# Mutational analysis of a nanobody against a Selenomonas PRD domain-containing protein

The target was a PRD domain-containing protein from Selenomonas.

Target sequence: MMLDAQFDVDMPEDEAGFIAMHLIDAQLDLKQPMADKILHLIEEISNIVRRTCGIEFDKDSLPYYRFVTHLKFFAQRMFSGVNPPQDDVDEEMEAMVQKKYQRAHECVEKIAAFLARKYRYAVSGDEQFYLMIHIAKIIRKSQE

Starting nanobody, numbered sequentially like the target: EVQLVESGGGLVQAGGSLRLSCVASGISLSRYSTAWYRQPPGNERDWVATILPTLTVYADSVKGRFTVSRDNAKNTLYLQMNSLEPEDTATYYCWDAKHQIWGQGTLVTVSS

In silico complex, binder last:
Amino acid sequence: MMLDAQFDVDMPEDEAGFIAMHLIDAQLDLKQPMADKILHLIEEISNIVRRTCGIEFDKDSLPYYRFVTHLKFFAQRMFSGVNPPQDDVDEEMEAMVQKKYQRAHECVEKIAAFLARKYRYAVSGDEQFYLMIHIAKIIRKSQE
Amino acid sequence: EVQLVESGGGLVQAGGSLRLSCVASGISLSRYSTAWYRQPPGNERDWVATILPTLTVYADSVKGRFTVSRDNAKNTLYLQMNSLEPEDTATYYCWDAKHQIWGQGTLVTVSS
Repeated sequence: MMLDAQFDVDMPEDEAGFIAMHLIDAQLDLKQPMADKILHLIEEISNIVRRTCGIEFDKDSLPYYRFVTHLKFFAQRMFSGVNPPQDDVDEEMEAMVQKKYQRAHECVEKIAAFLARKYRYAVSGDEQFYLMIHIAKIIRKSQE
Repeated sequence: EVQLVESGGGLVQAGGSLRLSCVASGISLSRYSTAWYRQPPGNERDWVATILPTLTVYADSVKGRFTVSRDNAKNTLYLQMNSLEPEDTATYYCWDAKHQIWGQGTLVTVSS
């Protein structure tokens, strides 16, 4: 049996649930704060995208799944202090993509400003490019 | 080769002003985000401002006193610092998001 949150505990929500929840809260303070931070960040970035682009997500779509998956790994790197990827995306390609997908680019700038202000995190150029590609696909899907 | 060179630091009295420069080579500042950081003596680097192609955001501690501007023809970023306070004493660094490169820093000392 595993000690993680996957443990199958068949307890009623009354007294036994309170005891289990109290113990889980202590473990969350030690082990789970990363998961809560990641989920909260995904929600914050998703809200910026929805409001800035004026769209609603199709949560059953592949672009949405890929976007959220990308945000999960992005957040894991950001909160763990792991260096961002440095893929040296071609500068002329970046400029062309920025010009073609201006709504997505605007959204990425707002996300980058938000992360700098709230989290004091300066988003790298490659991270901004990848976010822009995912957001551009979300925008296109919302127009179908 | 990508390089950032800060300049314009120096000694200034509290309430004074100073203008820092960050000259870039090997990268276009107009297309990529840049950030200003500062490191007070004996402390960790602290974020000052992030400069994006179309907007700029400031740390609350400098908002209203510091202004970033850009000269694309010179590929140069400026930090205008007004109403300086002793807690603004630090080495100021420019950081390039594309290549994740730091400049060498320029020291600002604000005396009482």

All structures and binding effects were predicted by computation, and none was measured experimentally.

## Y32→F/T34→S

Y32→F/T34→S was predicted to be harmless but without benefit, so the starting design remained the parent sequence. In CDR1, Y32 had rested against target E91 and E94 and hydrogen-bonded to E94. Phenylalanine, lacking the hydroxyl, lost that bond but kept the packing and reached target Q98. Position 34 made no steady contact as either residue.

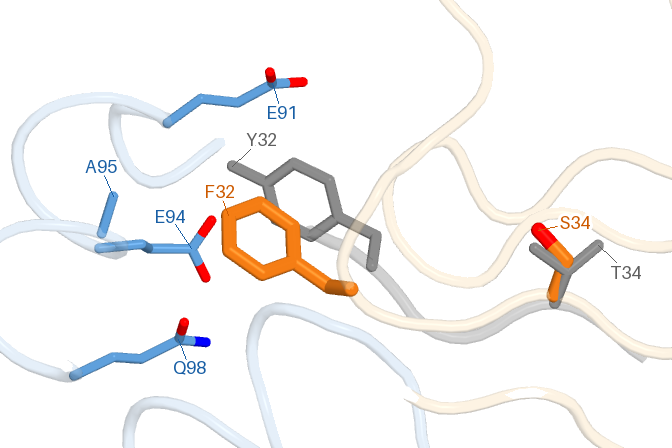
Y32→F/T34→S with target E91, E94, A95 and Q98; old side chains are gray, new ones orange and target residues blue. Each close-up shows one of several predicted models, with close polar atoms joined by dashes; some don't hold up in repeat predictions, and the text doesn't count them.

## G26→N/K98→Y

G26→N/K98→Y was predicted to destabilize the complex and was discarded. K98 in CDR3 had formed salt bridges with target E94 and D126 and a hydrogen bond to the V89 backbone. Tyrosine only grazed target Q86, and the nanobody shifted. Because position 26 in CDR1 was peripheral before and after, removing a positive charge from this acidic patch was the likelier cause.

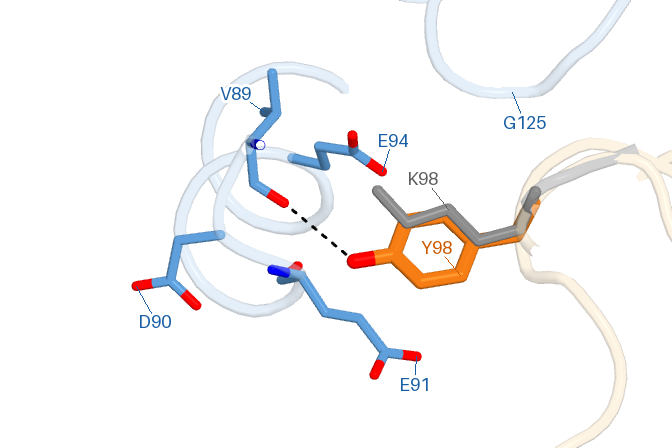
K98→Y with target V89, E91 and E94, the old binder superimposed on the new pose.

## S33→K/T54→E

The S33→K/T54→E variant was predicted to be severely damaging and was dropped. S33 in CDR1 had hydrogen-bonded to target Q128, while T54 in CDR2 had held target E109 through both backbone and side chain. The variant could not be placed reliably on the target. Lysine may have been too long for its site, and glutamate may have been repelled by target E109.

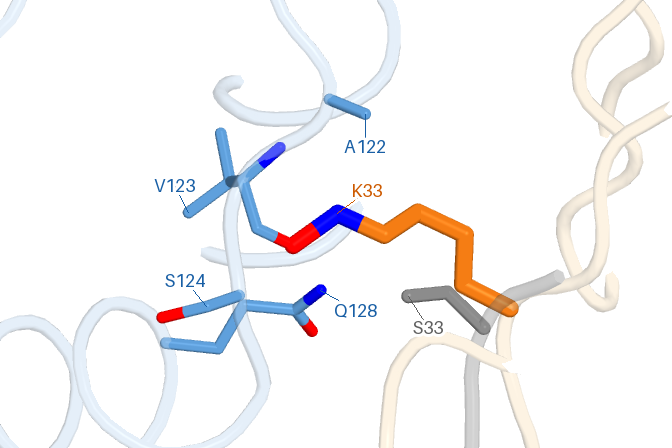
S33→K beside target A122, V123, S124 and Q128.

## R31→N/Y32→W

Two CDR1 mutations, R31→N/Y32→W, were together predicted to be harmful and were not kept. The salt bridge from R31 to target E91 disappeared, and asparagine only brushed target Q98. Tryptophan left the tyrosine's site on target E91 and E94 for a patch comprising Q98, G125, Q128, F129 and M132. This broader packing apparently did not compensate for losing hold of the glutamates.

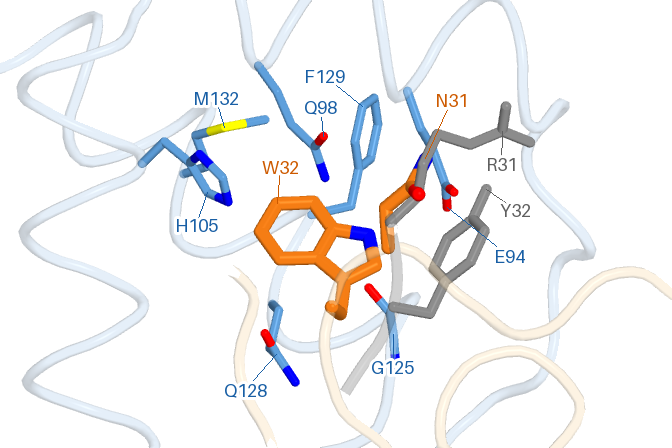
R31→N/Y32→W with target E94, Q98, Q128, F129 and M132.

## Y32→P/T54→I

Y32→P/T54→I was predicted to destabilize the complex greatly, leaving the parent sequence unchanged. No dependable binding mode emerged. Proline removed the aromatic ring that had covered target E91 and E94 and may have distorted CDR1. Isoleucine preserved the branched shape of T54 but had no hydroxyl to offer target E109. Either change could have been responsible.

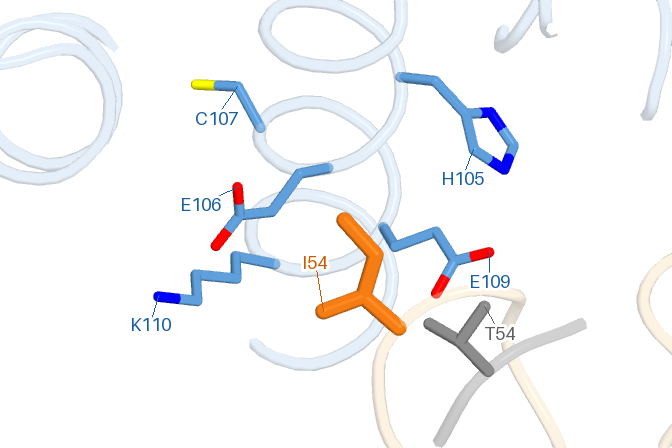
T54→I with target H105, E109 and K110, the variant superimposed on the earlier pose.

## T54→S/Q100→E

A damaging effect was predicted for T54→S/Q100→E, which was set aside. Serine kept the hydrogen bonds to target E109 but lost threonine's packing. In CDR3, glutamate still lay against target S124 but gave up glutamine's contact with target P84 and its bond to the P85 backbone. Unlike an amide, a carboxylate cannot donate a hydrogen bond to a carbonyl, which may explain part of the decline.

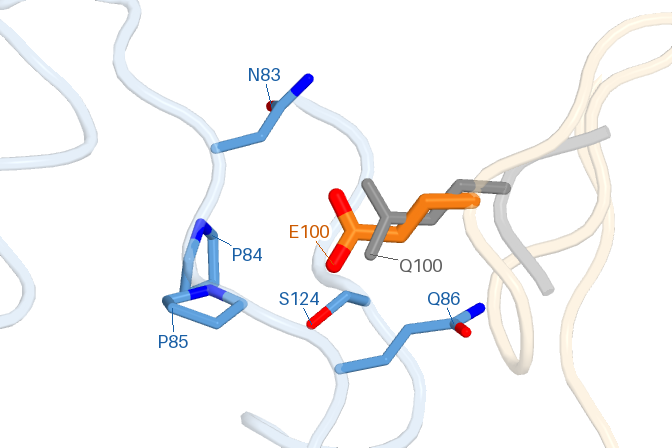
Q100→E beside target P84, P85, Q86 and S124.

## T54→E/A97→T

T54→E/A97→T was predicted to be very harmful and was rejected. E54 retained the backbone bond to target E109 but lost the side-chain bond and brought like charges together. In CDR3, T97 touched target S124 and paired with the G125 backbone just as alanine had, so its contacts revealed no defect. Charge repulsion was a plausible cause, although crowding at position 97 could not be excluded.

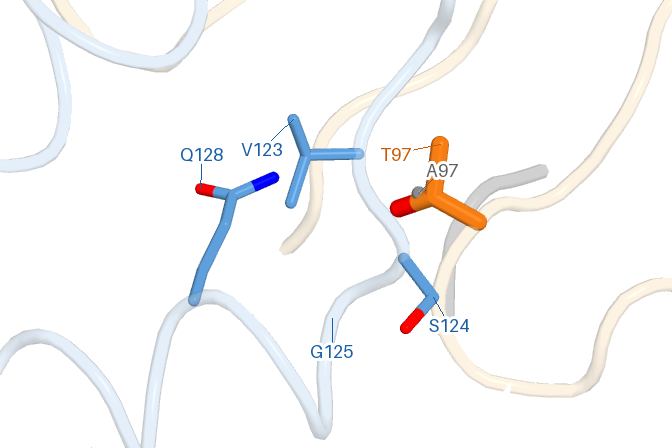
A97→T with target V123, S124, G125 and Q128.

## S33→T/A97→G

S33→T/A97→G was predicted to stabilize the complex and became the parent sequence. Threonine preserved the hydrogen bond to target Q128. Glycine lost alanine's packing against target S124 but maintained the main-chain bond to G125, while binder Y58 lost its bond to target R117. These contacts did not explain the gain. Glycine may have eased the close approach of the two backbones, but neither mutation was tested alone.

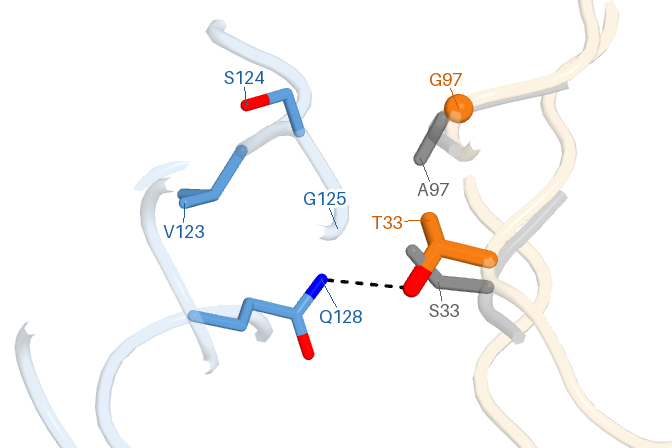
S33→T/A97→G with target S124, G125 and Q128.

## V57→L/G97→F

Relative to the new parent sequence, V57→L/G97→F was predicted to be highly damaging and was discarded. V57 in CDR2 had fitted against target A113, A116 and R117, and G97 had bonded to the backbone of target G125. The variant had no trustworthy placement. Both mutations added bulk where the chains were already close, suggesting steric interference, particularly from phenylalanine.

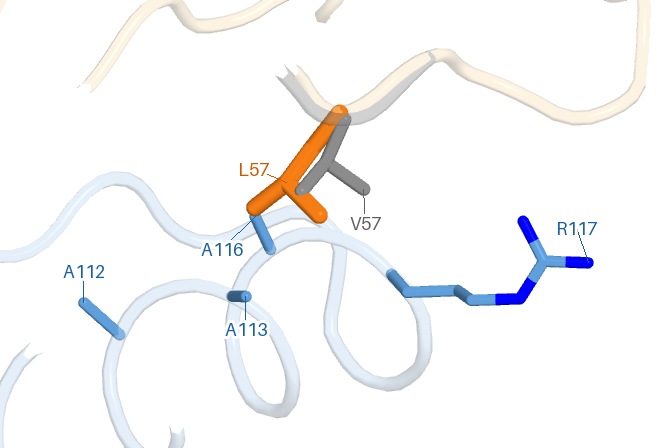
V57→L with target A113, A116 and R117, the variant overlaid on the earlier pose.

## Y32→F/T33→V

Y32→F/T33→V was predicted to be advantageous, and both mutations were carried forward. F32 traded the hydrogen bond to target E94 for packing across E91, E94 and A95. V33 likewise exchanged a bond to target Q128 for contact with S124. Elsewhere, binder S30 gained a hydrogen bond to target E91, and binder K98 settled against target D88 and V89.

Nonpolar packing thus appeared able to replace hydrogen bonding here. Since Y32→F had brought no gain alongside T34→S, the benefit may have depended on valine or on the G97 background.

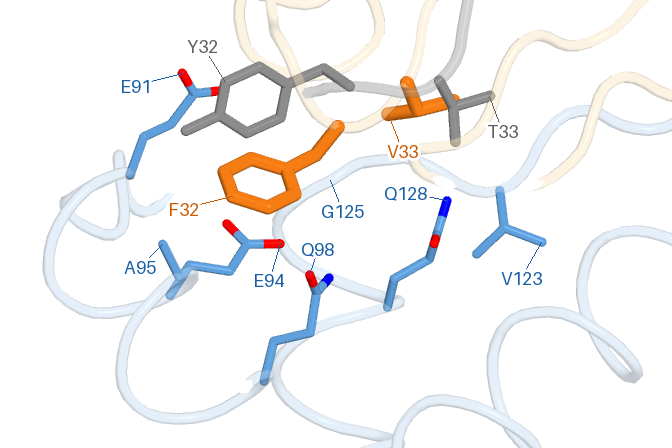
Y32→F/T33→V with target E91, E94, A95 and Q128.

## L52→N/K98→N

Strong destabilization was predicted for L52→N/K98→N, which was not retained. L52 in CDR2 had lain against target E109 and A112. K98 had run along target D88, V89 and E91 and formed a salt bridge with D126. No reliable complex was obtained, but asparagine could presumably supply neither leucine's nonpolar surface nor lysine's reach and charge.

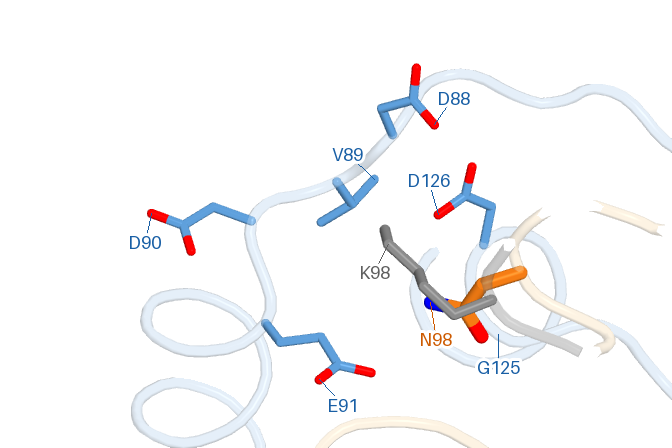
K98→N with target D88, V89, E91 and D126, the variant overlaid on the earlier pose.

## P53→D

The single CDR2 mutation P53→D was predicted to be very harmful and was dropped. Proline had only skimmed target Q98, H105 and E109, whereas aspartate hydrogen-bonded to H105 and, through its backbone, to E109. However, binder S30 lost its bond to target E91, and binder F32 withdrew from target E94 and A95. A negative charge near target E109, together with a looser CDR1, probably outweighed the new bonds.

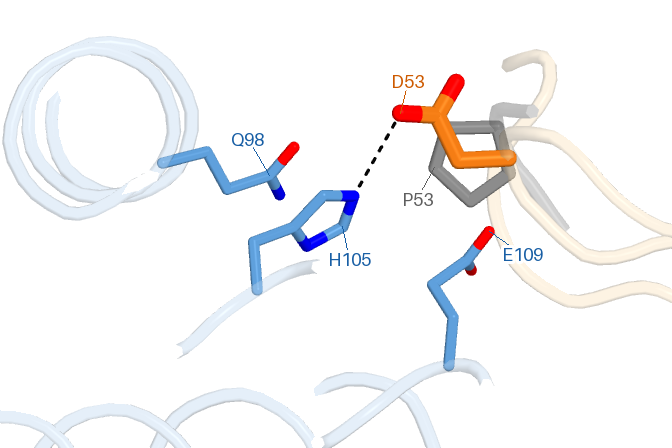
P53→D beside target Q98, H105 and E109.

## L52→G

On its own, L52→G was predicted to destabilize the complex severely, and the parent sequence stood. Without the side chain that had contacted target E109 and A112, the nanobody could not be positioned with confidence. Leucine probably filled space against this helix, and glycine may also have made CDR2 too flexible.

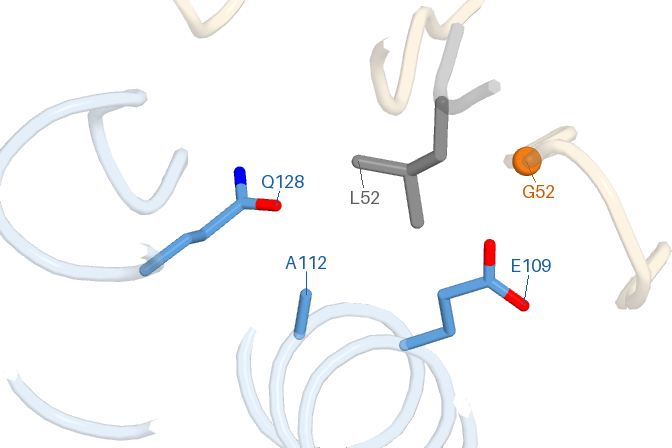
L52→G with target E109, A112 and Q128.

## T54→S/G97→S

T54→S/G97→S was predicted to be strongly damaging and was rejected. S54 kept only the side-chain bond to target E109, losing the backbone bond and packing. S97 maintained the bond to target G125 and added contact with S124, but binder S30 and F32 lost contacts with target E91, E94 and A95. Even a small side chain at position 97 may have unsettled CDR1, although the mutation at 54 could also have contributed.

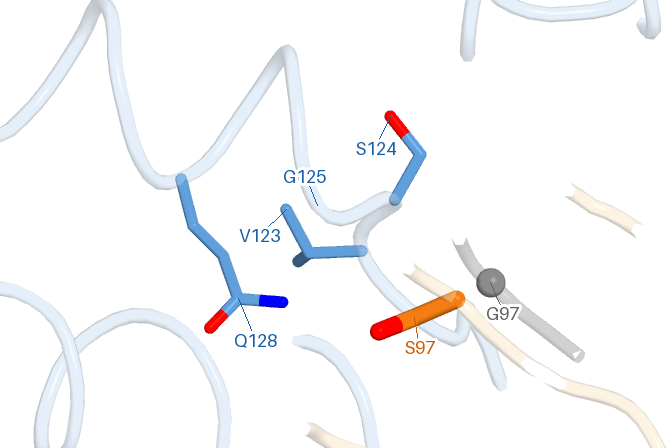
G97→S beside target V123, S124, G125 and Q128.

## P53→T

P53→T was predicted to be helpful and entered the parent sequence. Where proline had made only glancing contacts, threonine packed against target H105 and formed a backbone hydrogen bond to E109. Binder F32 also reached target Q98, and binder L55 met target E109. Replacing proline frees a backbone NH, and the contrast with aspartate suggested that the resulting bond paid off when no negative charge came with it.

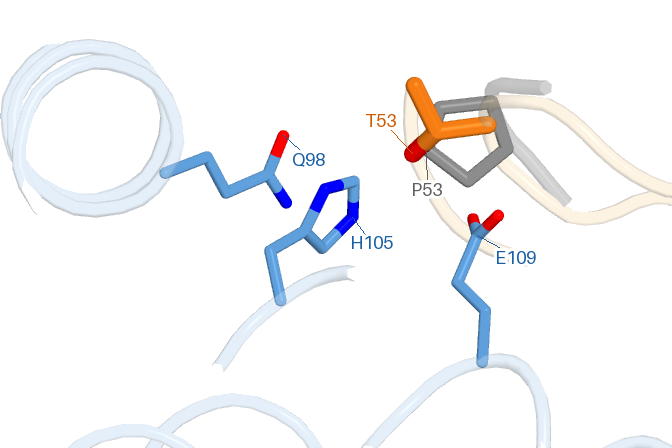
P53→T beside target Q98, H105 and E109.

## T53→P/G97→S

T53→P/G97→S was predicted to destabilize the complex sharply and was not adopted. The restored proline touched target E109 but lost the backbone bond to it and the packing against H105. S97 again added contact with target S124 while CDR1 lost contacts, here with target E91 and A95. The decline exceeded the earlier gain from P53→T, suggesting that serine carried a cost of its own.

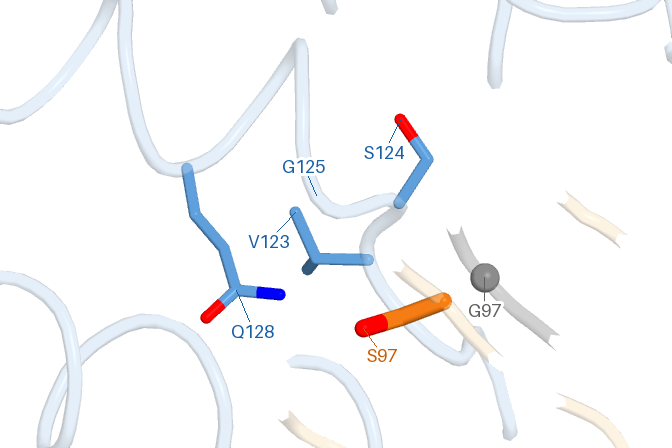
G97→S with target S124, G125 and Q128.

## Final design and predicted preferences of the target

The best design carried Y32→F/S33→V/P53→T/A97→G and was predicted to form a much more stable complex than the starting nanobody, with a confidently modelled interface.

Final sequence: EVQLVESGGGLVQAGGSLRLSCVASGISLSRFVTAWYRQPPGNERDWVATILTTLTVYADSVKGRFTVSRDNAKNTLYLQMNSLEPEDTATYYCWDGKHQIWGQGTLVTVSS

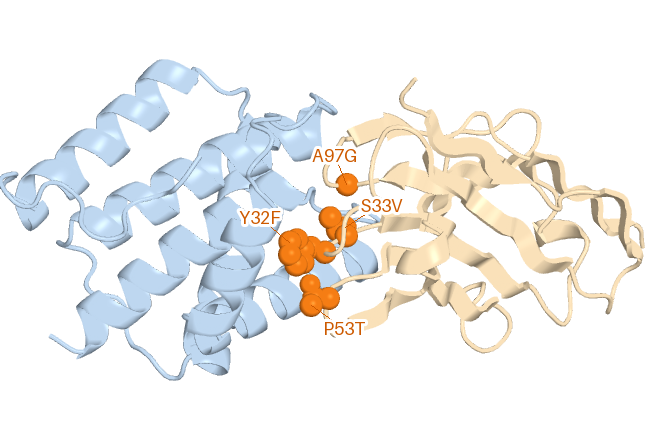
The whole final complex, with the target pale blue, the binder pale orange and side chains that differ from the start as orange spheres.

In CDR1, the predictions favored phenylalanine at 32 against target E91, E94, A95 and Q98, flanked by a positive R31 near target E91 and E92 and a compact valine at 33. In CDR2, they favored hydrophobic L52 followed by neutral threonines at 53 and 54, both hydrogen-bonded to target E109. In CDR3, they favored glycine at 97 against the backbone of target G125, a long cationic K98 reaching target D126, and an amide at 100 for the backbone of target P85. Binder Y37, D46, W47 and W95 also contacted the target between A116 and S124 but were never varied.

The predictions disfavored acidic residues facing target E109, removal of the leucine at 52 or the charge at 98, and added bulk at 97. Only positions 52 and 53 were mutated singly, so the other preferences were less certain. Overall, the predictions favored keeping all three loops seated together over gaining a local contact at the expense of CDR1.